# Reading a minibinder's interface with rubrerythrin

The starting design is a 67-residue minibinder whose three helices lie against a largely helical surface of its target, rubrerythrin from Bacillota.

Target sequence: MASQKLLDLIIEAMKDERHDRKKYKLMMEMTKSDLVRNQIRFAYIDEGIHYKMFRQIYFELTGKWIDVVRPPVKLAPTLIGNVKTSIDGELAAVEMYREIRSMLTLRSQRDRLFRIITDEQEHATRFVYVYSILK

Starting binder sequence: QDFDNMPPEEMRAFARAFLEEFLADDDGDPFFRSLILEFMRDGLKEAPRNPNDFFSRLYDLGRRRLQ

Predicted structure:
Amino acid sequence: MASQKLLDLIIEAMKDERHDRKKYKLMMEMTKSDLVRNQIRFAYIDEGIHYKMFRQIYFELTGKWIDVVRPPVKLAPTLIGNVKTSIDGELAAVEMYREIRSMLTLRSQRDRLFRIITDEQEHATRFVYVYSILK
Amino acid sequence: QDFDNMPPEEMRAFARAFLEEFLADDDGDPFFRSLILEFMRDGLKEAPRNPNDFFSRLYDLGRRRLQ
Repeated sequence: MASQKLLDLIIEAMKDERHDRKKYKLMMEMTKSDLVRNQIRFAYIDEGIHYKMFRQIYFELTGKWIDVVRPPVKLAPTLIGNVKTSIDGELAAVEMYREIRSMLTLRSQRDRLFRIITDEQEHATRFVYVYSILK
Repeated sequence: QDFDNMPPEEMRAFARAFLEEFLADDDGDPFFRSLILEFMRDGLKEAPRNPNDFFSRLYDLGRRRLQ
């Protein structure tokens, strides 16, 4: 039986993924560079998939489908400012998602979390690359 | 239900339902929408073996389209 802590963390992850997907969509609109936009787009696509993956895991644990209200998105005035806060957010997500993974028991659930975790690390790497272009 | 051991038709239905939900929640990004539609058309001809296989294929398609 899934613990309430696990379920609360999954809900928090769903909120974060939905927030970040919107943030990254808006960030893509802040640049004329196809190269920079495509780096952000990798993260944008993944956040949408991650939301649904967490939602599916919640259903597998509880038998109930849920959705979450998207937290408000507040952008920094500049793209480079948003890139900096996104790096921090992606790395914080890695740690929270490692905790979620440690509480999952099915191999398929743990494997999905491993993919999500490595994606968040990839996103941080892409945003550092974008930072190096923009600075 | 045993999400680690779904038969092929259940696995195909799982994948299709997942993809259709994205189309219903579309944020208006034409690239993302076309990716989902491409996967629905071509990527489910062979049923995924399990949920992780389905997600791996979806990620691979997205990566190829962005490369």

The binder's helix 1 runs along the target from G48 to Q56, and the following loop and helix 2 meet target R41, Y44 and I45. Helix 3 spans the target's F42 and I49 on one side and its R115, D119 and E122 on the other.

All structures and binding outcomes here are computed predictions, not measurements. Each trial makes a substitution in the template, meaning the best binder so far.

## Helices 1 and 3

Would ordering S56Q give me a better binder than I have now?

Result: Yes, a better binder is predicted. Serine and glutamine both hydrogen-bond from helix 3 to target R115, so the local contact does not explain the gain. Elsewhere, binder F18 picks up target I49, and binder D25 switches its salt bridge from target K52 to R21. S56Q joins the template.

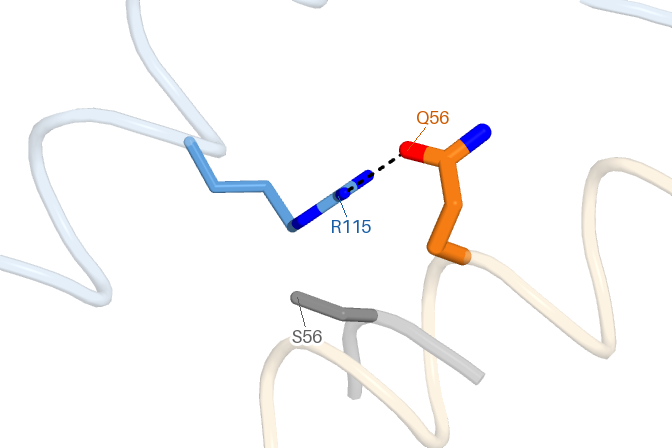
S56Q beside target R115, with the old side chain in gray, the new one in orange and target residues in blue. Dashes in these pictures mark polar contacts in a single prediction; the description keeps to bonds found in a majority of the models.

Is binding to the target preserved, improved, or reduced following E21Y?

Result: Greatly reduced, by prediction. The helix 1 glutamate forms salt bridges with target K52 and R55. Tyrosine is bulky and neutral, and the variant finds no reliable placement, probably because that charge pairing is gone.

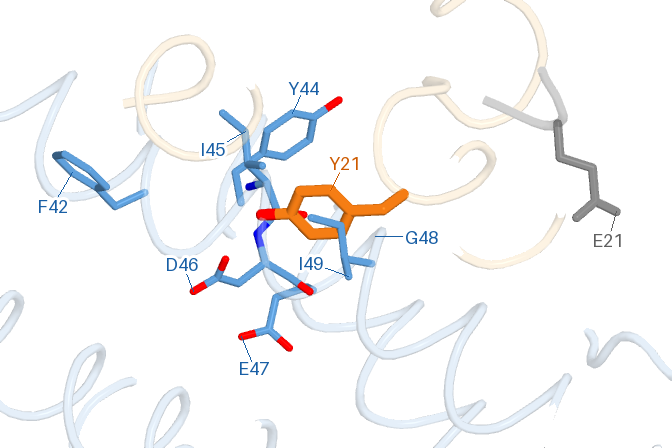
E21Y overlaid on the template's pose, with target residues including Y44, I45, G48 and I49.

If the binder carried F22M, would its binding to the target get stronger?

Result: No, predicted binding stays about the same. The helix 1 phenylalanine rests on target G48, I49 and K52, and methionine keeps the latter two. A flexible hydrophobic chain seems an adequate stand-in for the ring. The template retains F22.

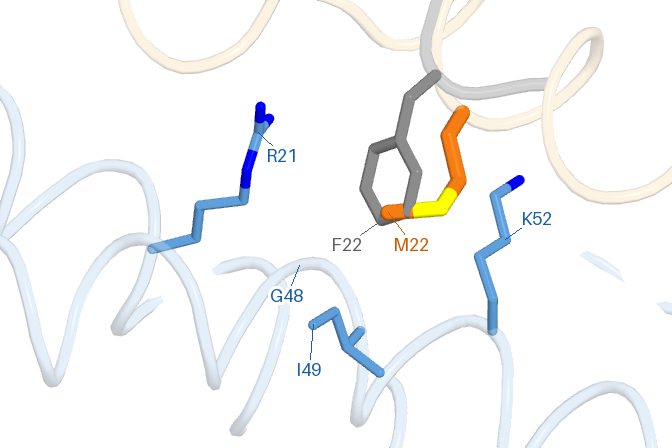
F22M with target R21, G48, I49 and K52.

Could F18W weaken the interaction with the target?

Result: Yes, it is expected to weaken it. The helix 1 phenylalanine touches target I49, K52 and M53. Tryptophan loses M53 and the binder shifts, suggesting that the larger ring does not fit the existing arrangement.

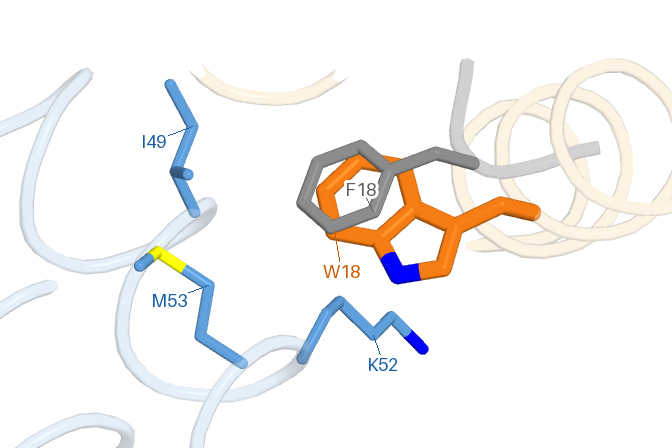
F18W with target I49, K52 and M53.

Would ordering L58M give me a better binder?

Result: No, a far worse one is predicted. Leucine on helix 3 sits against target I49, while the methionine variant has no dependable pose. Both are hydrophobic, so leucine's branched shape may be what matters.

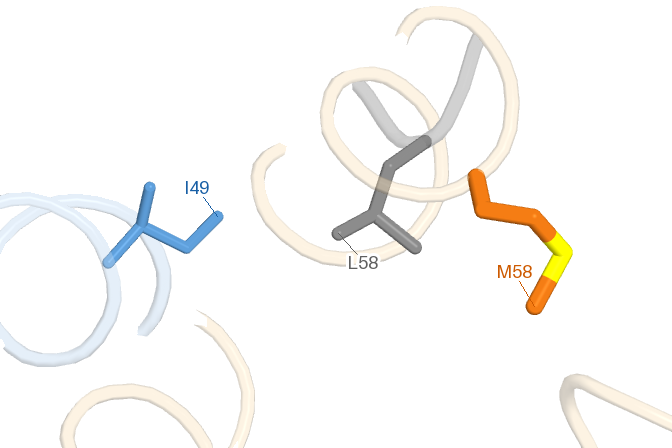
L58M overlaid on the template's pose, beside target I49.

Is binding preserved, improved, or reduced following Y59A?

Result: Improved, in the model. In the template, this helix 3 tyrosine lies against target E122 and hydrogen-bonds to it. Alanine only grazes target D46, I49 and R115, but binder F3, D29 and F32 gain contacts with target F59, K25 and Y44, respectively. Removing the ring may let the binder settle better overall, even though its F18 loses target I49 and M53. Y59A is carried forward.

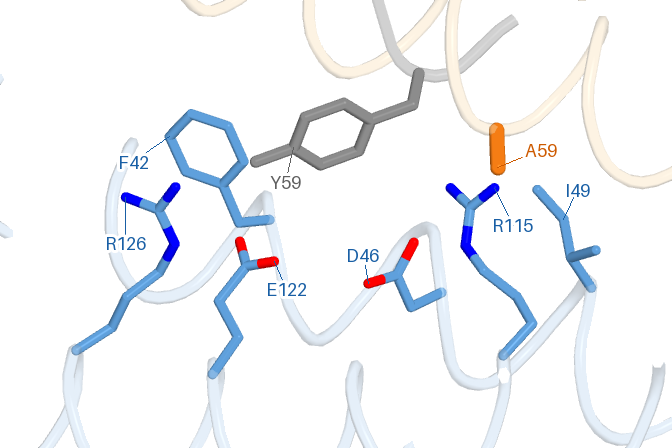
Y59A with target F42, D46, I49, R115, E122 and R126.

## Helix 2 and the stretch before it

If the binder carried L35Y, would its binding get stronger?

Result: No, it is predicted to weaken sharply. Both side chains reach from helix 2 to target I45. With tyrosine, however, binder D29 loses target K25, and binder F55 loses target I49 and K52. The extra bulk may disturb packing across the interface.

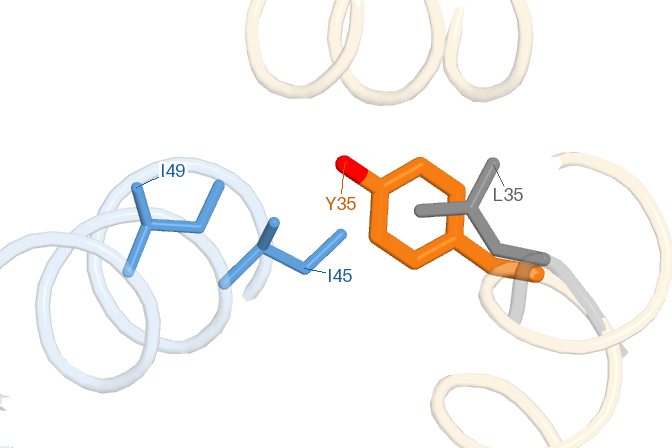
L35Y with target I45 and I49.

Could D29A weaken the interaction with the target?

Result: Yes, the computed interaction is much weaker. This loop aspartate forms a salt bridge with target R41, touches K25 and Y44, and has a backbone hydrogen bond to Y44. With alanine, the binder adopts a different pose that puts this residue against target R98. The aspartate likely helps fix the binder's position.

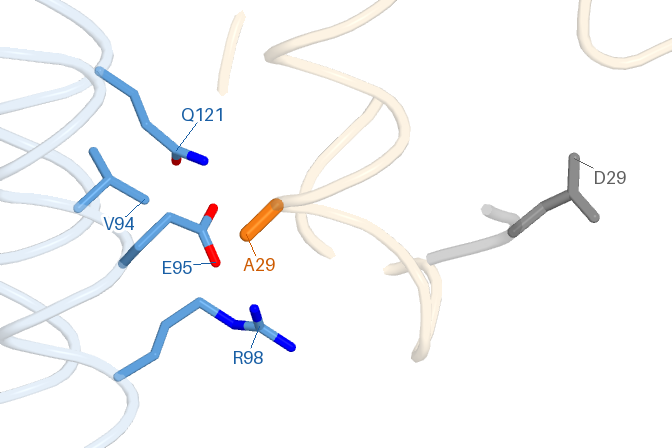
D29A with the two binders superimposed, near target V94, E95, R98 and Q121.

Would I get a better binder by ordering F22R?

Result: No, the prediction is for a much worse one. The ring's packing against target G48, I49 and K52 gives way to no trustworthy pose. Since methionine is tolerated here, the likely problem is a positive charge on a hydrophobic patch beside target K52.

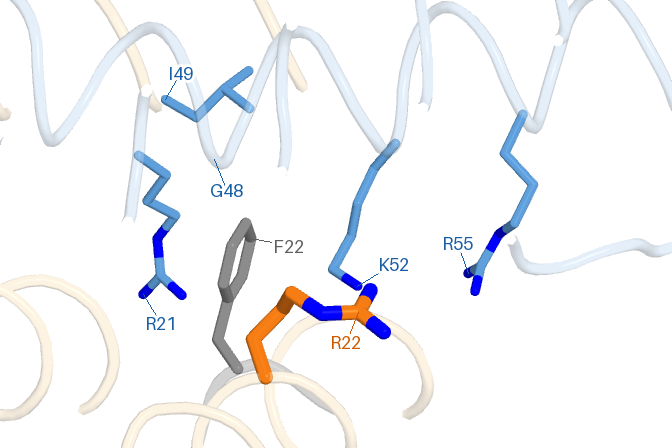
F22R overlaid on the template's pose, with target R21, G48, I49, K52 and R55.

## The start of helix 3

Does N52S preserve, improve, or reduce binding?

Result: Predicted binding is preserved. Asparagine hydrogen-bonds to target R112 and the backbone of target S108, whereas serine only rests against R112. Those bonds may be dispensable, or offset by changes such as a new hydrogen bond from binder D4 to target S108. The template keeps N52.

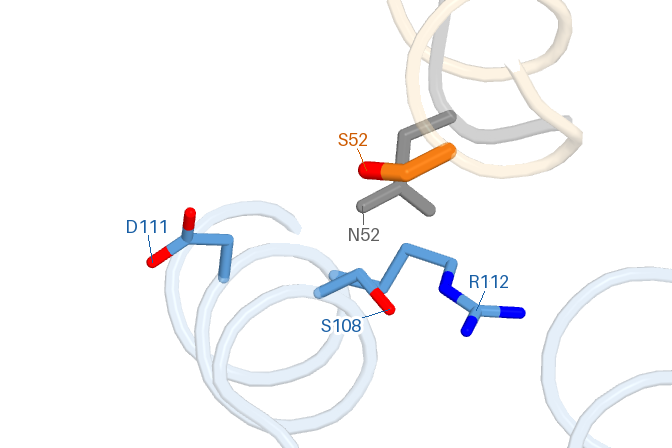
N52S with target S108, D111 and R112.

If the binder carried F55V, would it hold the target more strongly?

Result: No, modelled binding weakens instead. Phenylalanine spans target I49, K52, M53 and Q56, but valine reaches only I49 and M53. It has suitable hydrophobic chemistry but appears too small to cover the patch.

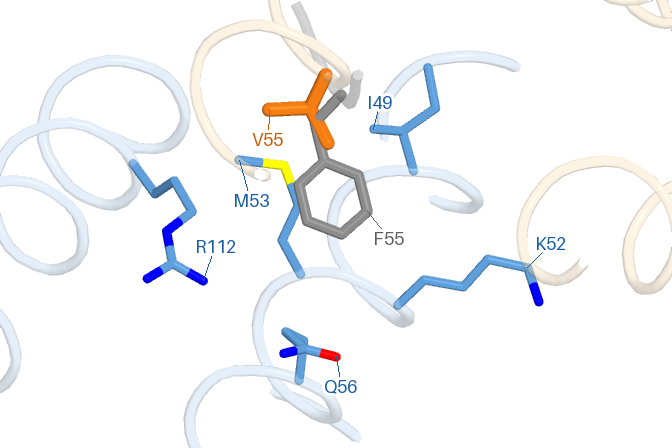
F55V with target I49, K52, M53, Q56 and R112.

Could F55N weaken the interaction?

Result: Yes, a severe loss is predicted. With asparagine replacing the same ring, the binder cannot be placed with confidence. A small polar amide is a poor partner for target I49 and M53, which may explain why it fares worse than valine.

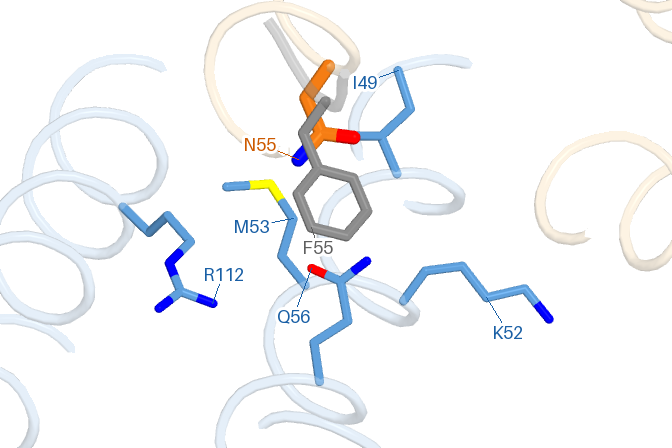
F55N with target I49, K52, M53, Q56 and R112.

## The charged contacts and their neighbors

Would ordering D25E give me a better binder than the template?

Result: Yes, it is predicted to be better. Aspartate on helix 1 pairs with target R21, while glutamate pairs with both R21 and K52. Its extra methylene group probably supplies the reach to serve both at once. D25E joins the template.

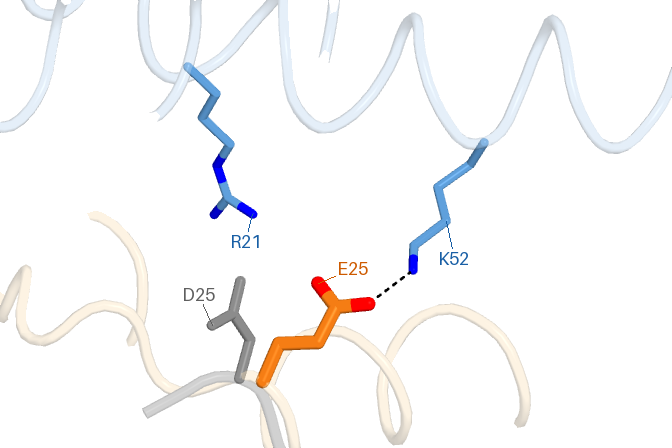
D25E with target R21 and K52.

Is binding preserved, improved, or reduced following Q56S?

Result: Preserved, according to the model. Glutamine now only brushes target R115, and the original serine restores a hydrogen bond to it. Glutamine's earlier advantage thus seems to depend on the surrounding sequence. Q56 stays in the template.

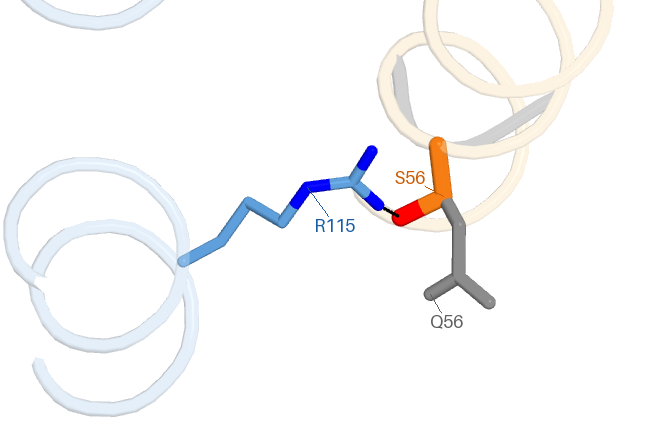
Q56S beside target R115.

If the binder carried D27T, would its binding get stronger?

Result: No, it is expected to become far weaker. The loop aspartate hydrogen-bonds to target Y44, while threonine makes no consistent contact. The binder shifts, its N52 loses the bonds to target S108 and R112, and its F55 leaves target I49. This loop may therefore help position helix 3 as well.

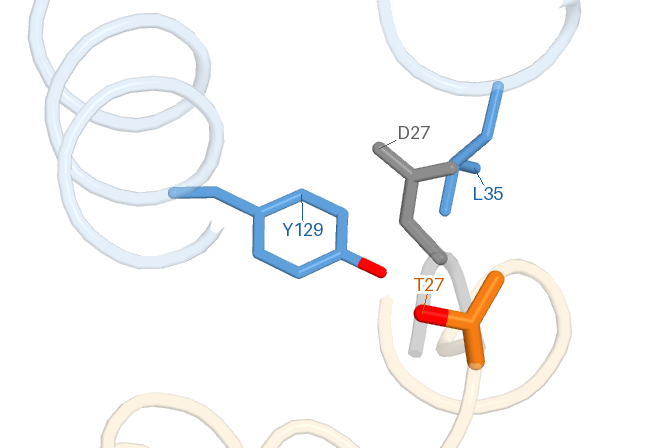
D27T with the two binders superimposed, near target L35 and Y129.

Could A59N weaken the interaction with the target?

Result: Yes, and the predicted loss is large. Asparagine hydrogen-bonds to target D46 and R115, which alanine hardly reaches. Meanwhile, binder N52 loses its bond to target S108, and binder R63 trades one like-charged neighbor, target R115, for another, R126. These contacts do not clearly explain the drop. Since alanine also outranks tyrosine, the site may favor a small nonpolar residue over hydrogen bonding.

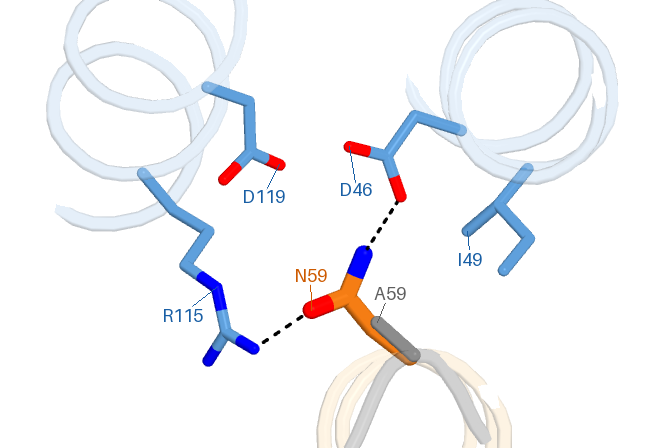
A59N with target D46, I49, R115 and D119.

Would ordering L66I give me a better binder?

Result: No, an equivalent one is predicted. At the end of helix 3, both isomers touch target N38, R41 and F42, and isoleucine adds I45. The site appears to accept either shape. The template keeps L66.

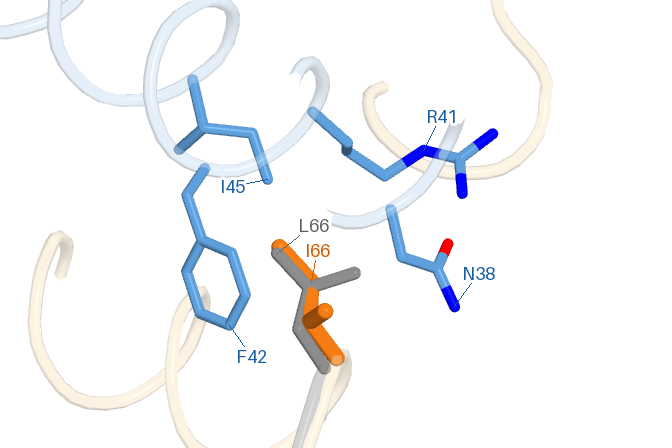
L66I with target N38, R41, F42 and I45.

Is binding preserved, improved, or reduced following E21A?

Result: Predicted binding is greatly reduced. Alanine cannot form glutamate's salt bridges with target K52 and R55, and no convincing pose emerges. Small alanine and large tyrosine both do badly here, which points to the lost charge as the cause.

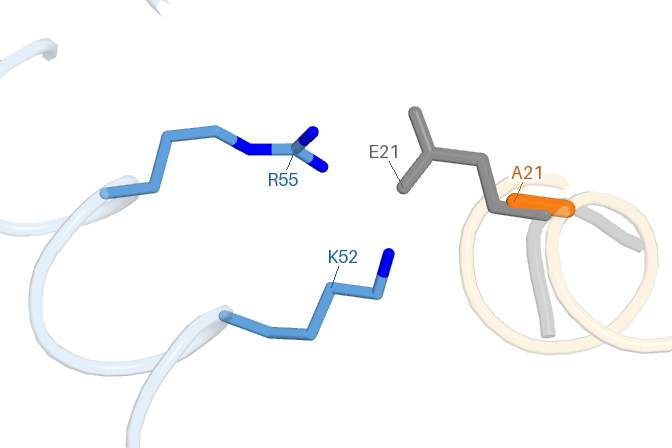
E21A overlaid on the template's pose, with target K52 and R55.

## The whole interface

The best design of the series carries D25E/S56Q/Y59A. It ranks far above the start and has a confidently predicted interface.

Its sequence is: QDFDNMPPEEMRAFARAFLEEFLAEDDGDPFFRSLILEFMRDGLKEAPRNPNDFFQRLADLGRRRLQ

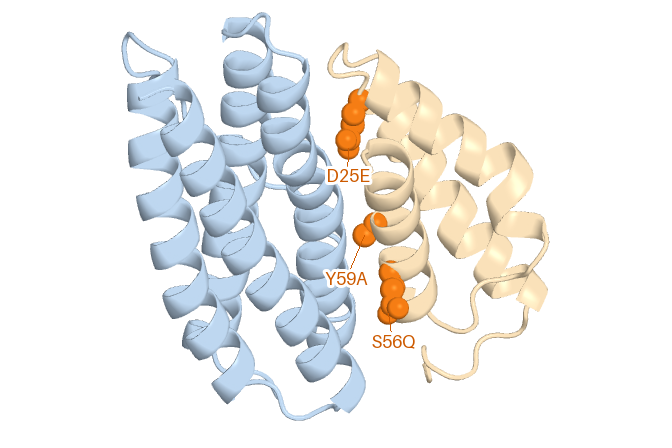
The final complex, with the target in pale blue, the binder in pale orange and the D25E/S56Q/Y59A side chains as orange spheres.

The predictions favor a closely fitted hydrophobic center over target I45, I49 and M53 and along the side chain of K52, supplied by binder F18, F22, L35, F55 and L58. Binder position 55 does best with a large hydrophobic ring, while position 22 also accepts methionine, and position 66 takes leucine or isoleucine. Larger rings at 18 or 35, methionine at 58, arginine at 22 and smaller or polar residues at 55 are all disfavored.

Around that center, the predictions favor acidic binder residues: E21 facing target K52 and R55, E25 reaching target R21 and K52, D27 bonding to target Y44, and D29 pairing with target R41. Every neutral replacement tried at 21, 27 or 29 carries a large predicted cost.

On helix 3, hydrogen bonds alone are a poor guide. Binder positions 52 and 56 tolerate serine in the later templates, and at position 59 the predictions favor keeping a small alanine and avoiding tyrosine or asparagine, even though both can hydrogen-bond to the target.